The target was tubulin-specific chaperone A from Pezizales.

Target sequence: MPPPSALDIRTSSVVRLIKEESSYHKELASAKKSLEKMLAGEEPDEYELRQQRKVVEETKAMIPEVRTRLQTALEALKFQLELQKSPESEPAQCKEKAQKAIDDAQKLLGEALE

Starting minibinder: SYLERLLRSFGVDDPEVIAEIRANYKYPDIVEKILDRYARKISGLTPARARSLRNQILDAIDANPPYLQ

A model of the two together, with the target as the first chain:
Amino acid sequence: MPPPSALDIRTSSVVRLIKEESSYHKELASAKKSLEKMLAGEEPDEYELRQQRKVVEETKAMIPEVRTRLQTALEALKFQLELQKSPESEPAQCKEKAQKAIDDAQKLLGEALE
Amino acid sequence: SYLERLLRSFGVDDPEVIAEIRANYKYPDIVEKILDRYARKISGLTPARARSLRNQILDAIDANPPYLQ
Repeated sequence: MPPPSALDIRTSSVVRLIKEESSYHKELASAKKSLEKMLAGEEPDEYELRQQRKVVEETKAMIPEVRTRLQTALEALKFQLELQKSPESEPAQCKEKAQKAIDDAQKLLGEALE
Repeated sequence: SYLERLLRSFGVDDPEVIAEIRANYKYPDIVEKILDRYARKISGLTPARARSLRNQILDAIDANPPYLQ
């Protein structure tokens, strides 16, 4: 199996970061739900409560960071695709994957942070 | 090697982990899984910080892929 081309690397980077952004949102929701359950219980363990608040805060902080990484990767992918507009430069499937990744990233980055 | 120095600069210094990544560096999904397992072994990392470390390493590899040199 041949190693990835430059276009494939840029595409994979964007796809990975889209997945990671989604993962942080899922992890944040789960961490907040766990914190809510601890606070609803009687006399929650102070140490465990402090650790859960840390998880929530750190996860929340990572969402802007990963979106910044995604913006950078998106721009690199768009630039790489522009360099390869020639019909013979890359397989059509690779260019289709790159364009799909661009579209998905633009949709995601257009969504407001919560 | 460049890959080994890169991994050490992020604190990845386990020789078995480095060897496994070196054997699979052309397959990003395998490298991701290796880093995921390694990060879970680090005491004190929250899931968010473990994910951040993995992404930092993957971004660095993607910026200068050893197989495109």

None of these binders was made or tested, so every structure and binding effect described is a computed prediction.

## Mutant 1: position 54

Lysine in place of the binder's Arg54 was predicted to tighten its hold on the target. Either side chain formed a salt bridge with target Glu20, so that contact does not explain the gain. Elsewhere, binder Tyr27 took over from Tyr67 against target Pro3 and also reached Pro2, while binder Ser52 gained a hydrogen bond to target Glu65. This mutant became the current lead.

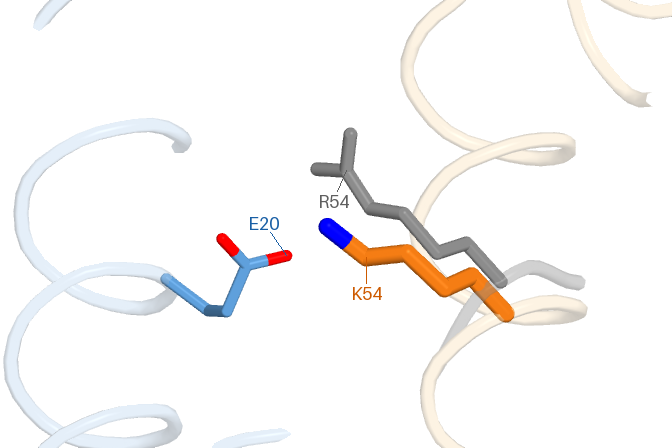
Lysine (orange) in place of binder Arg54 (gray), beside target Glu20 (blue). Only one of the repeated predictions is pictured each time, with dashes for its possible hydrogen bonds; only those that persist from model to model count as bonds in the text.

## Mutant 2: positions 6, 56 and 62

Methionine in place of Leu6, lysine in place of Gln56 and valine in place of Asp62 made the modelled interaction stronger than the current lead's. Binder position 6 stayed off the interface, and position 56 still rested against target Arg69. Val62 gave up the aspartate's salt bridge with target Arg16 and backbone hydrogen bond with Arg10, but stayed against Ile9, which may prefer a nonpolar neighbor. No edit could be credited alone, and all three were carried forward.

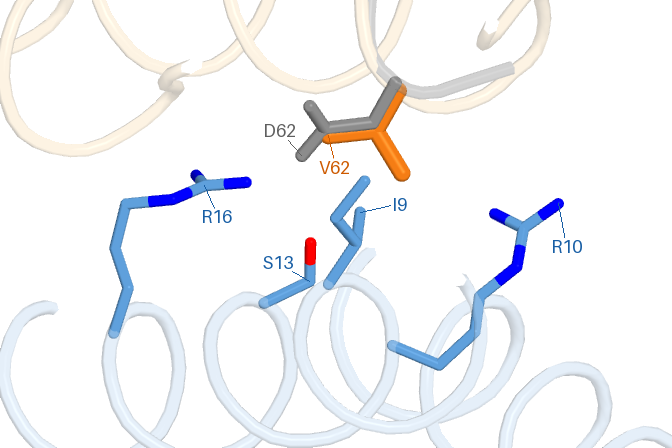
Valine in place of binder Asp62, with target Ile9, Arg10, Ser13 and Arg16.

## Mutant 3: position 26

With leucine in place of Lys26, predicted binding was about as strong as the current lead's. The binder's lysine had lain against target Pro3, whereas leucine only grazed Pro3 and Pro4, suggesting that this loop contact mattered little. The edit was not kept.

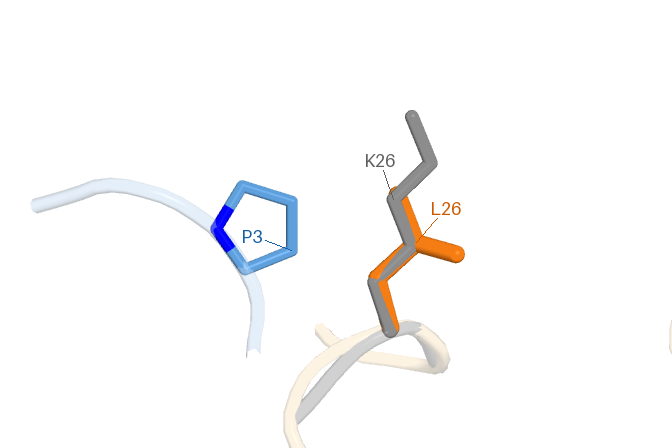
Leucine in place of binder Lys26, near target Pro3.

## Mutant 4: positions 28, 48 and 51

The mutant with leucine in place of Pro28, phenylalanine in place of Ala48 and glutamate in place of Arg51 was expected to bind far less tightly than the current lead. It could not be placed reliably on the target. Binder Pro28 had touched target Ile9, Ala48 had sat by Tyr24 and Thr59, and Arg51 had paired with Glu20 and Glu27. Charge repulsion at 51 and crowding at 48 were both plausible causes.

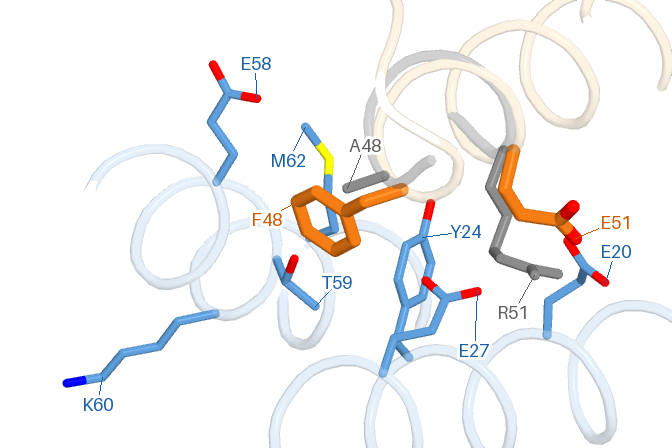
Phenylalanine in place of binder Ala48 and glutamate in place of Arg51, overlaid on the earlier pose near target Glu20, Tyr24, Glu27 and Thr59.

## Mutant 5: positions 49, 51 and 65

Tyrosine in place of Arg49, histidine in place of Arg51 and alanine in place of Pro65 fell far below the current lead in predicted binding. Binder Tyr49 lost the arginine's salt bridge with target Glu58. His51 still reached target Glu20 and Glu27, but through hydrogen bonds instead of salt bridges, and position 65 remained out of contact. Removing positive charge from an acidic surface probably hurt.

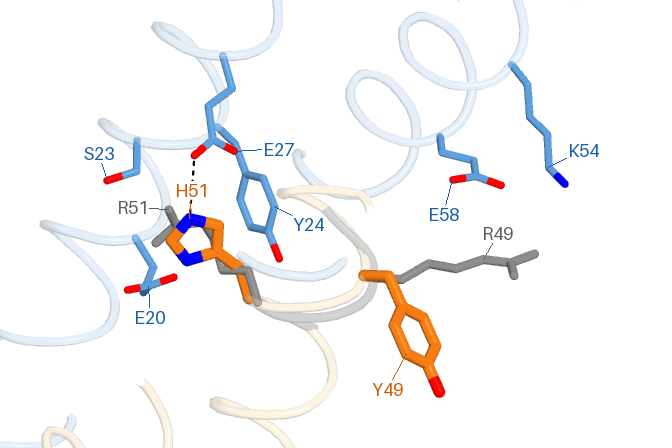
Histidine in place of binder Arg51 and tyrosine in place of Arg49, with target Glu20, Tyr24, Glu27 and Glu58.

## Mutant 6: position 51

The modelled complex suggested that glutamine in place of Arg51 greatly loosened binding relative to the current lead. The binder's glutamine touched target Glu20 and hydrogen-bonded to Ser23, but lost the salt bridges to Glu20 and Glu27 and the packing against Tyr24. As a lone edit, it pointed to a need for arginine's charge and reach here.

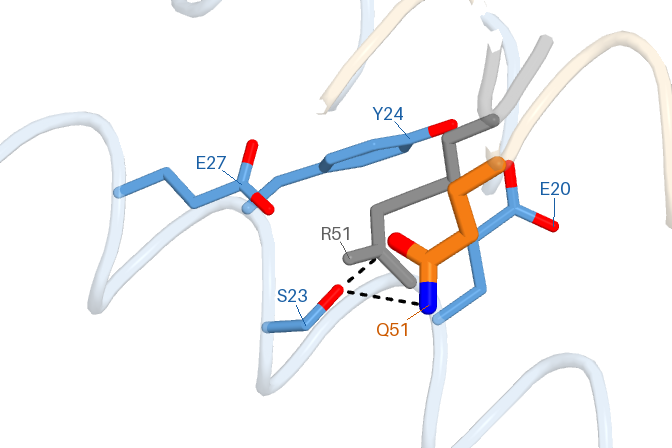
Glutamine in place of binder Arg51, with target Glu20, Ser23, Tyr24 and Glu27.

## Mutant 7: positions 26, 28 and 59

Arginine in place of Lys26, serine in place of Pro28 and valine in place of Asp59 left the predicted hold far looser than the current lead's. No trustworthy complex emerged. Binder Asp59 had bridged target Arg16 and Arg69, which valine cannot do, though disturbing Pro28 against target Ile9 may also have contributed.

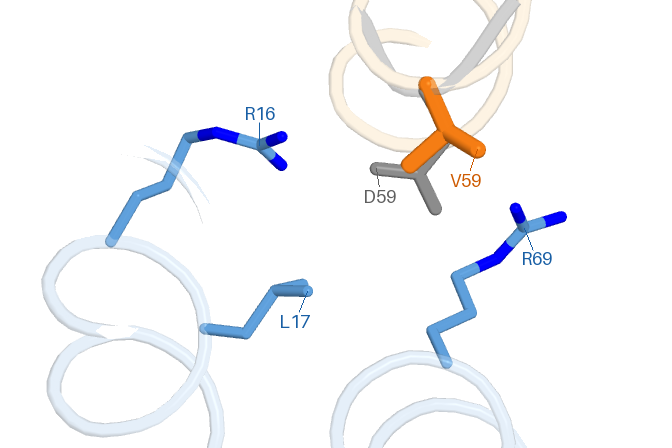
Valine in place of binder Asp59, overlaid on the earlier pose with target Arg16, Leu17 and Arg69.

## Mutant 8: position 48

Relative to the current lead, methionine in place of Ala48 made the computed interaction much weaker. The longer binder side chain touched target Tyr24, Glu27, Thr59 and Met62. However, the backbone hydrogen bonds from binder positions 48 and 52 to Tyr24 disappeared, as did binder Lys54's salt bridge with Glu20. The extra bulk probably kept the helix from seating closely.

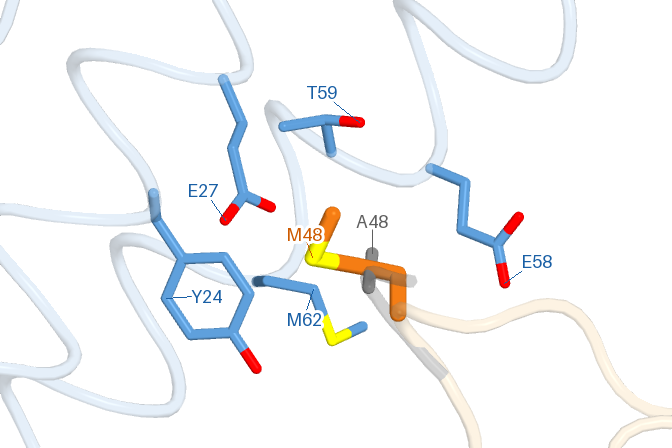
Methionine in place of binder Ala48, among target Tyr24, Glu27, Thr59 and Met62.

## Mutant 9: positions 49, 56 and 59

With lysine in place of Arg49, leucine in place of Lys56 and glutamate in place of Asp59, predicted binding was far weaker than the current lead's. The binding arrangement became uncertain. Binder positions 49 and 59 kept the charges that had paired with target Glu58, Arg16 and Arg69, so side-chain geometry may have mattered. Replacing Lys56, which had leaned on target Arg69, could equally have been responsible.

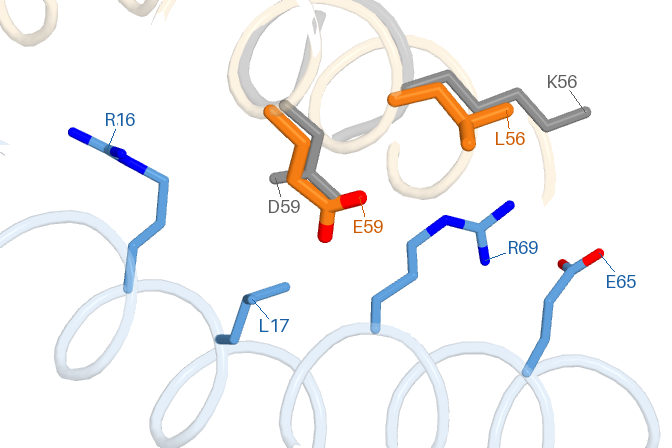
Glutamate in place of binder Asp59 and leucine in place of Lys56, with target Arg16, Glu65 and Arg69.

## Mutant 10: positions 38, 50 and 65

The mutant with phenylalanine in place of Tyr38, lysine in place of Ala50 and arginine in place of Pro65 was expected to bind more tightly than the current lead. Binder positions 38 and 50 made no lasting target contact before or after. Arg65 reached target Ile9, perhaps using its long hydrocarbon stem, and binder Thr46 gained packing against target Val55. The contributions could not be separated, and all three edits joined the current lead.

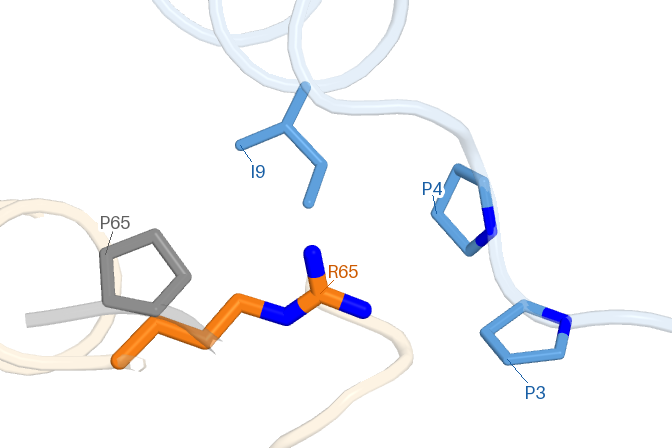
Arginine in place of binder Pro65, with target Pro3, Pro4 and Ile9.

## Mutant 11: positions 47, 49 and 56

Tyrosine in place of Pro47, histidine in place of Arg49 and glutamate in place of Lys56 put predicted binding far below the current lead's. The model found no dependable fit. Binder Pro47 had made no regular target contact, but histidine was unlikely to reproduce Arg49's salt bridge with target Glu58, and Glu56 may have been repelled by target Glu65.

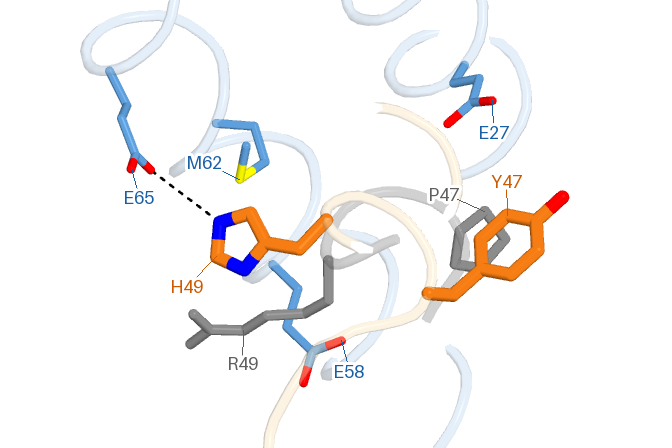
Histidine in place of binder Arg49 and tyrosine in place of Pro47, with target Glu27, Glu58, Met62 and Glu65.

## Mutant 12: positions 26, 47 and 48

The modelled complex suggested that glutamine in place of Lys26, leucine in place of Pro47 and serine in place of Ala48 loosened binding against the current lead. Binder Gln26 and Ser48 preserved their predecessors' contacts, and Leu47 added one with target Glu27. Binder Thr46 and Asn55 slipped off target Val55 and Leu17, respectively. That hinted at a shifted helix, but the contacts identified no clear cause.

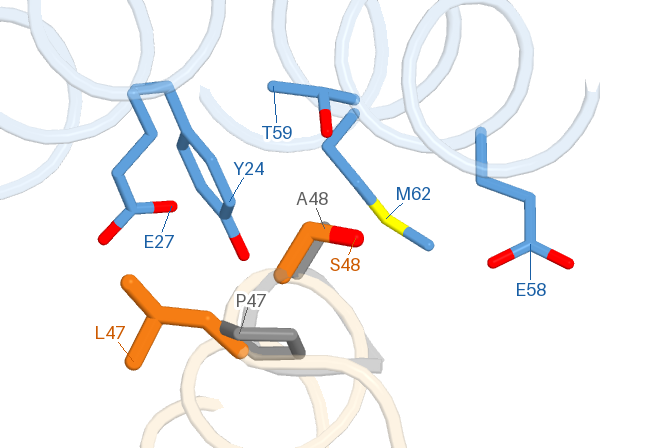
Serine in place of binder Ala48 and leucine in place of Pro47, with target Tyr24, Glu27 and Thr59.

## Mutant 13: positions 27, 46 and 56

Asparagine in place of Tyr27, asparagine in place of Thr46 and arginine in place of Lys56 left the predicted grip far looser than the current lead's. The binder's placement was unresolved. Its Tyr27 had covered target Pro2, Pro3 and Pro4 and hydrogen-bonded to the Met1 backbone, while Thr46 had engaged target Val55 and Glu58. Aromatic rings stack well on prolines, so losing the ring was one likely cost.

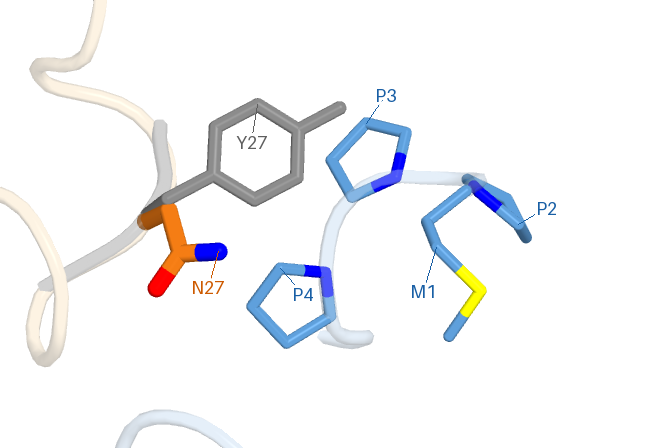
Asparagine in place of binder Tyr27, overlaid on the earlier pose with target Met1, Pro2, Pro3 and Pro4.

## Mutant 14: positions 27, 32 and 59

Relative to the current lead, asparagine in place of Tyr27, lysine in place of Glu32 and arginine in place of Asp59 made the computed interaction much weaker. No convincing complex formed. Lys32 might have relieved binder Glu32's repulsion with target Glu20, but the Tyr27 ring was gone and Arg59 would have faced target Arg16 and Arg69 with a like charge.

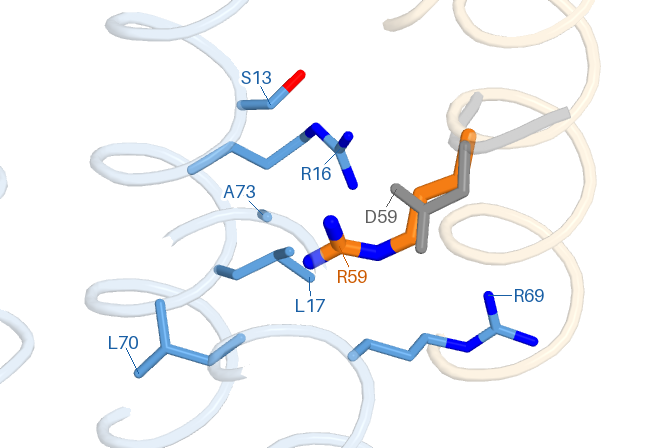
Arginine in place of binder Asp59, overlaid on the earlier pose with target Ser13, Arg16, Leu17 and Arg69.

## Mutant 15: position 59

With tryptophan in place of Asp59, predicted binding was far weaker than the current lead's. This edit alone left the binder without a reliable position. A bulky neutral ring cannot form salt bridges with target Arg16 and Arg69. Since every mutant replacing Asp59 fared poorly, the site probably needed a short acidic side chain.

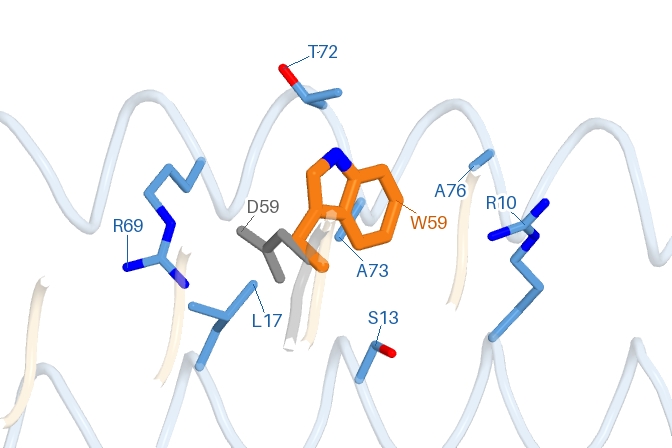
Tryptophan in place of binder Asp59, with target Arg10, Ser13, Leu17 and Arg69.

## Mutant 16: positions 27, 49 and 58

The mutant with methionine in place of Tyr27, alanine in place of Arg49 and glutamine in place of Leu58 was expected to bind far less tightly than the current lead. It settled into no credible arrangement. The binder gave up its ring against the target's prolines, its charge partner for target Glu58 and its leucine against target Arg16, and any of these might have mattered.

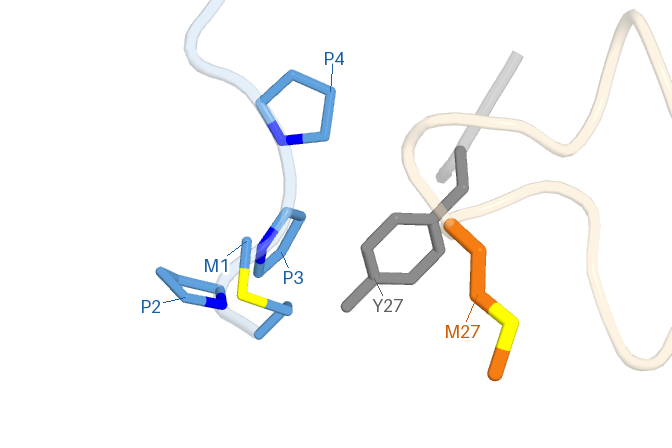
Methionine in place of binder Tyr27, overlaid on the earlier pose with target Met1, Pro2, Pro3 and Pro4.

## Mutant 17: position 58

Lysine in place of Leu58 dropped predicted binding far below the current lead's. The complex could not be modelled with confidence. The binder's leucine had packed against target Arg16, so lysine probably replaced a comfortable nonpolar contact with charge repulsion.

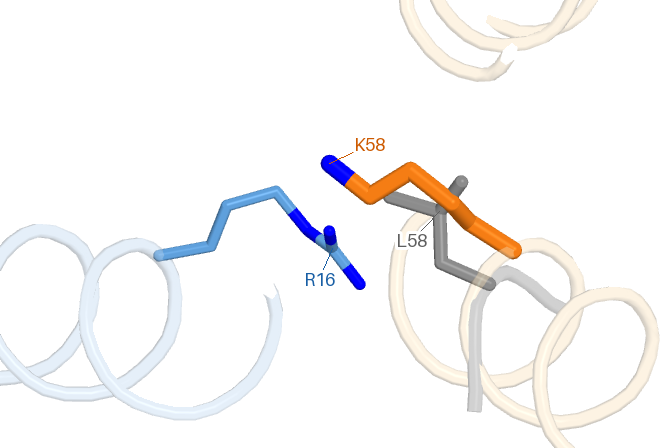
Lysine in place of binder Leu58, beside target Arg16.

## The resulting design

Mutant 10 was the best overall, with a confidently modelled interface and far better predicted binding than the start. It carried Met6, Phe38, Lys50, Lys54, Lys56, Val62 and Arg65.

Final sequence: SYLERMLRSFGVDDPEVIAEIRANYKYPDIVEKILDRFARKISGLTPARKRSLKNKILDAIVANRPYLQ

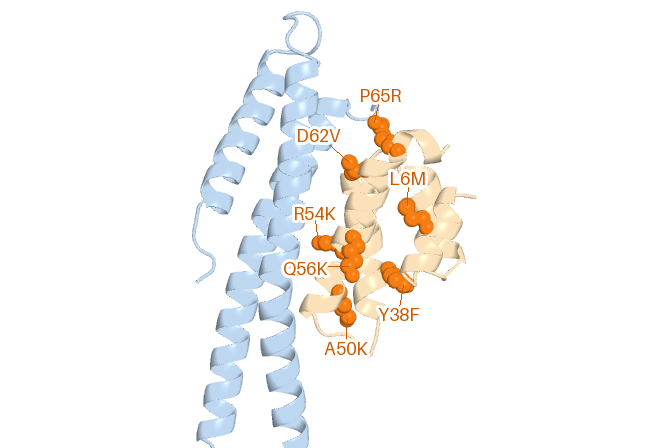
The whole final complex, with the target pale blue, the binder pale orange and side chains that differ from the start as orange spheres.

The predictions favored a binder whose fourth helix matched the target's charges: Arg51 against target Glu20 and Glu27, Lys54 against Glu20, and Asp59 between Arg16 and Arg69. They also favored a small Ala48 beside target Tyr24 and a nonpolar Leu58 against Arg16. Support came only from combined edits for binder Arg49 at target Glu58, an aromatic Tyr27 on the N-terminal prolines, and Val62 and Arg65 against Ile9. On the binder, the changes to avoid were bulk at 48, loss of arginine at 51, positive charge at 58 and replacement of Asp59.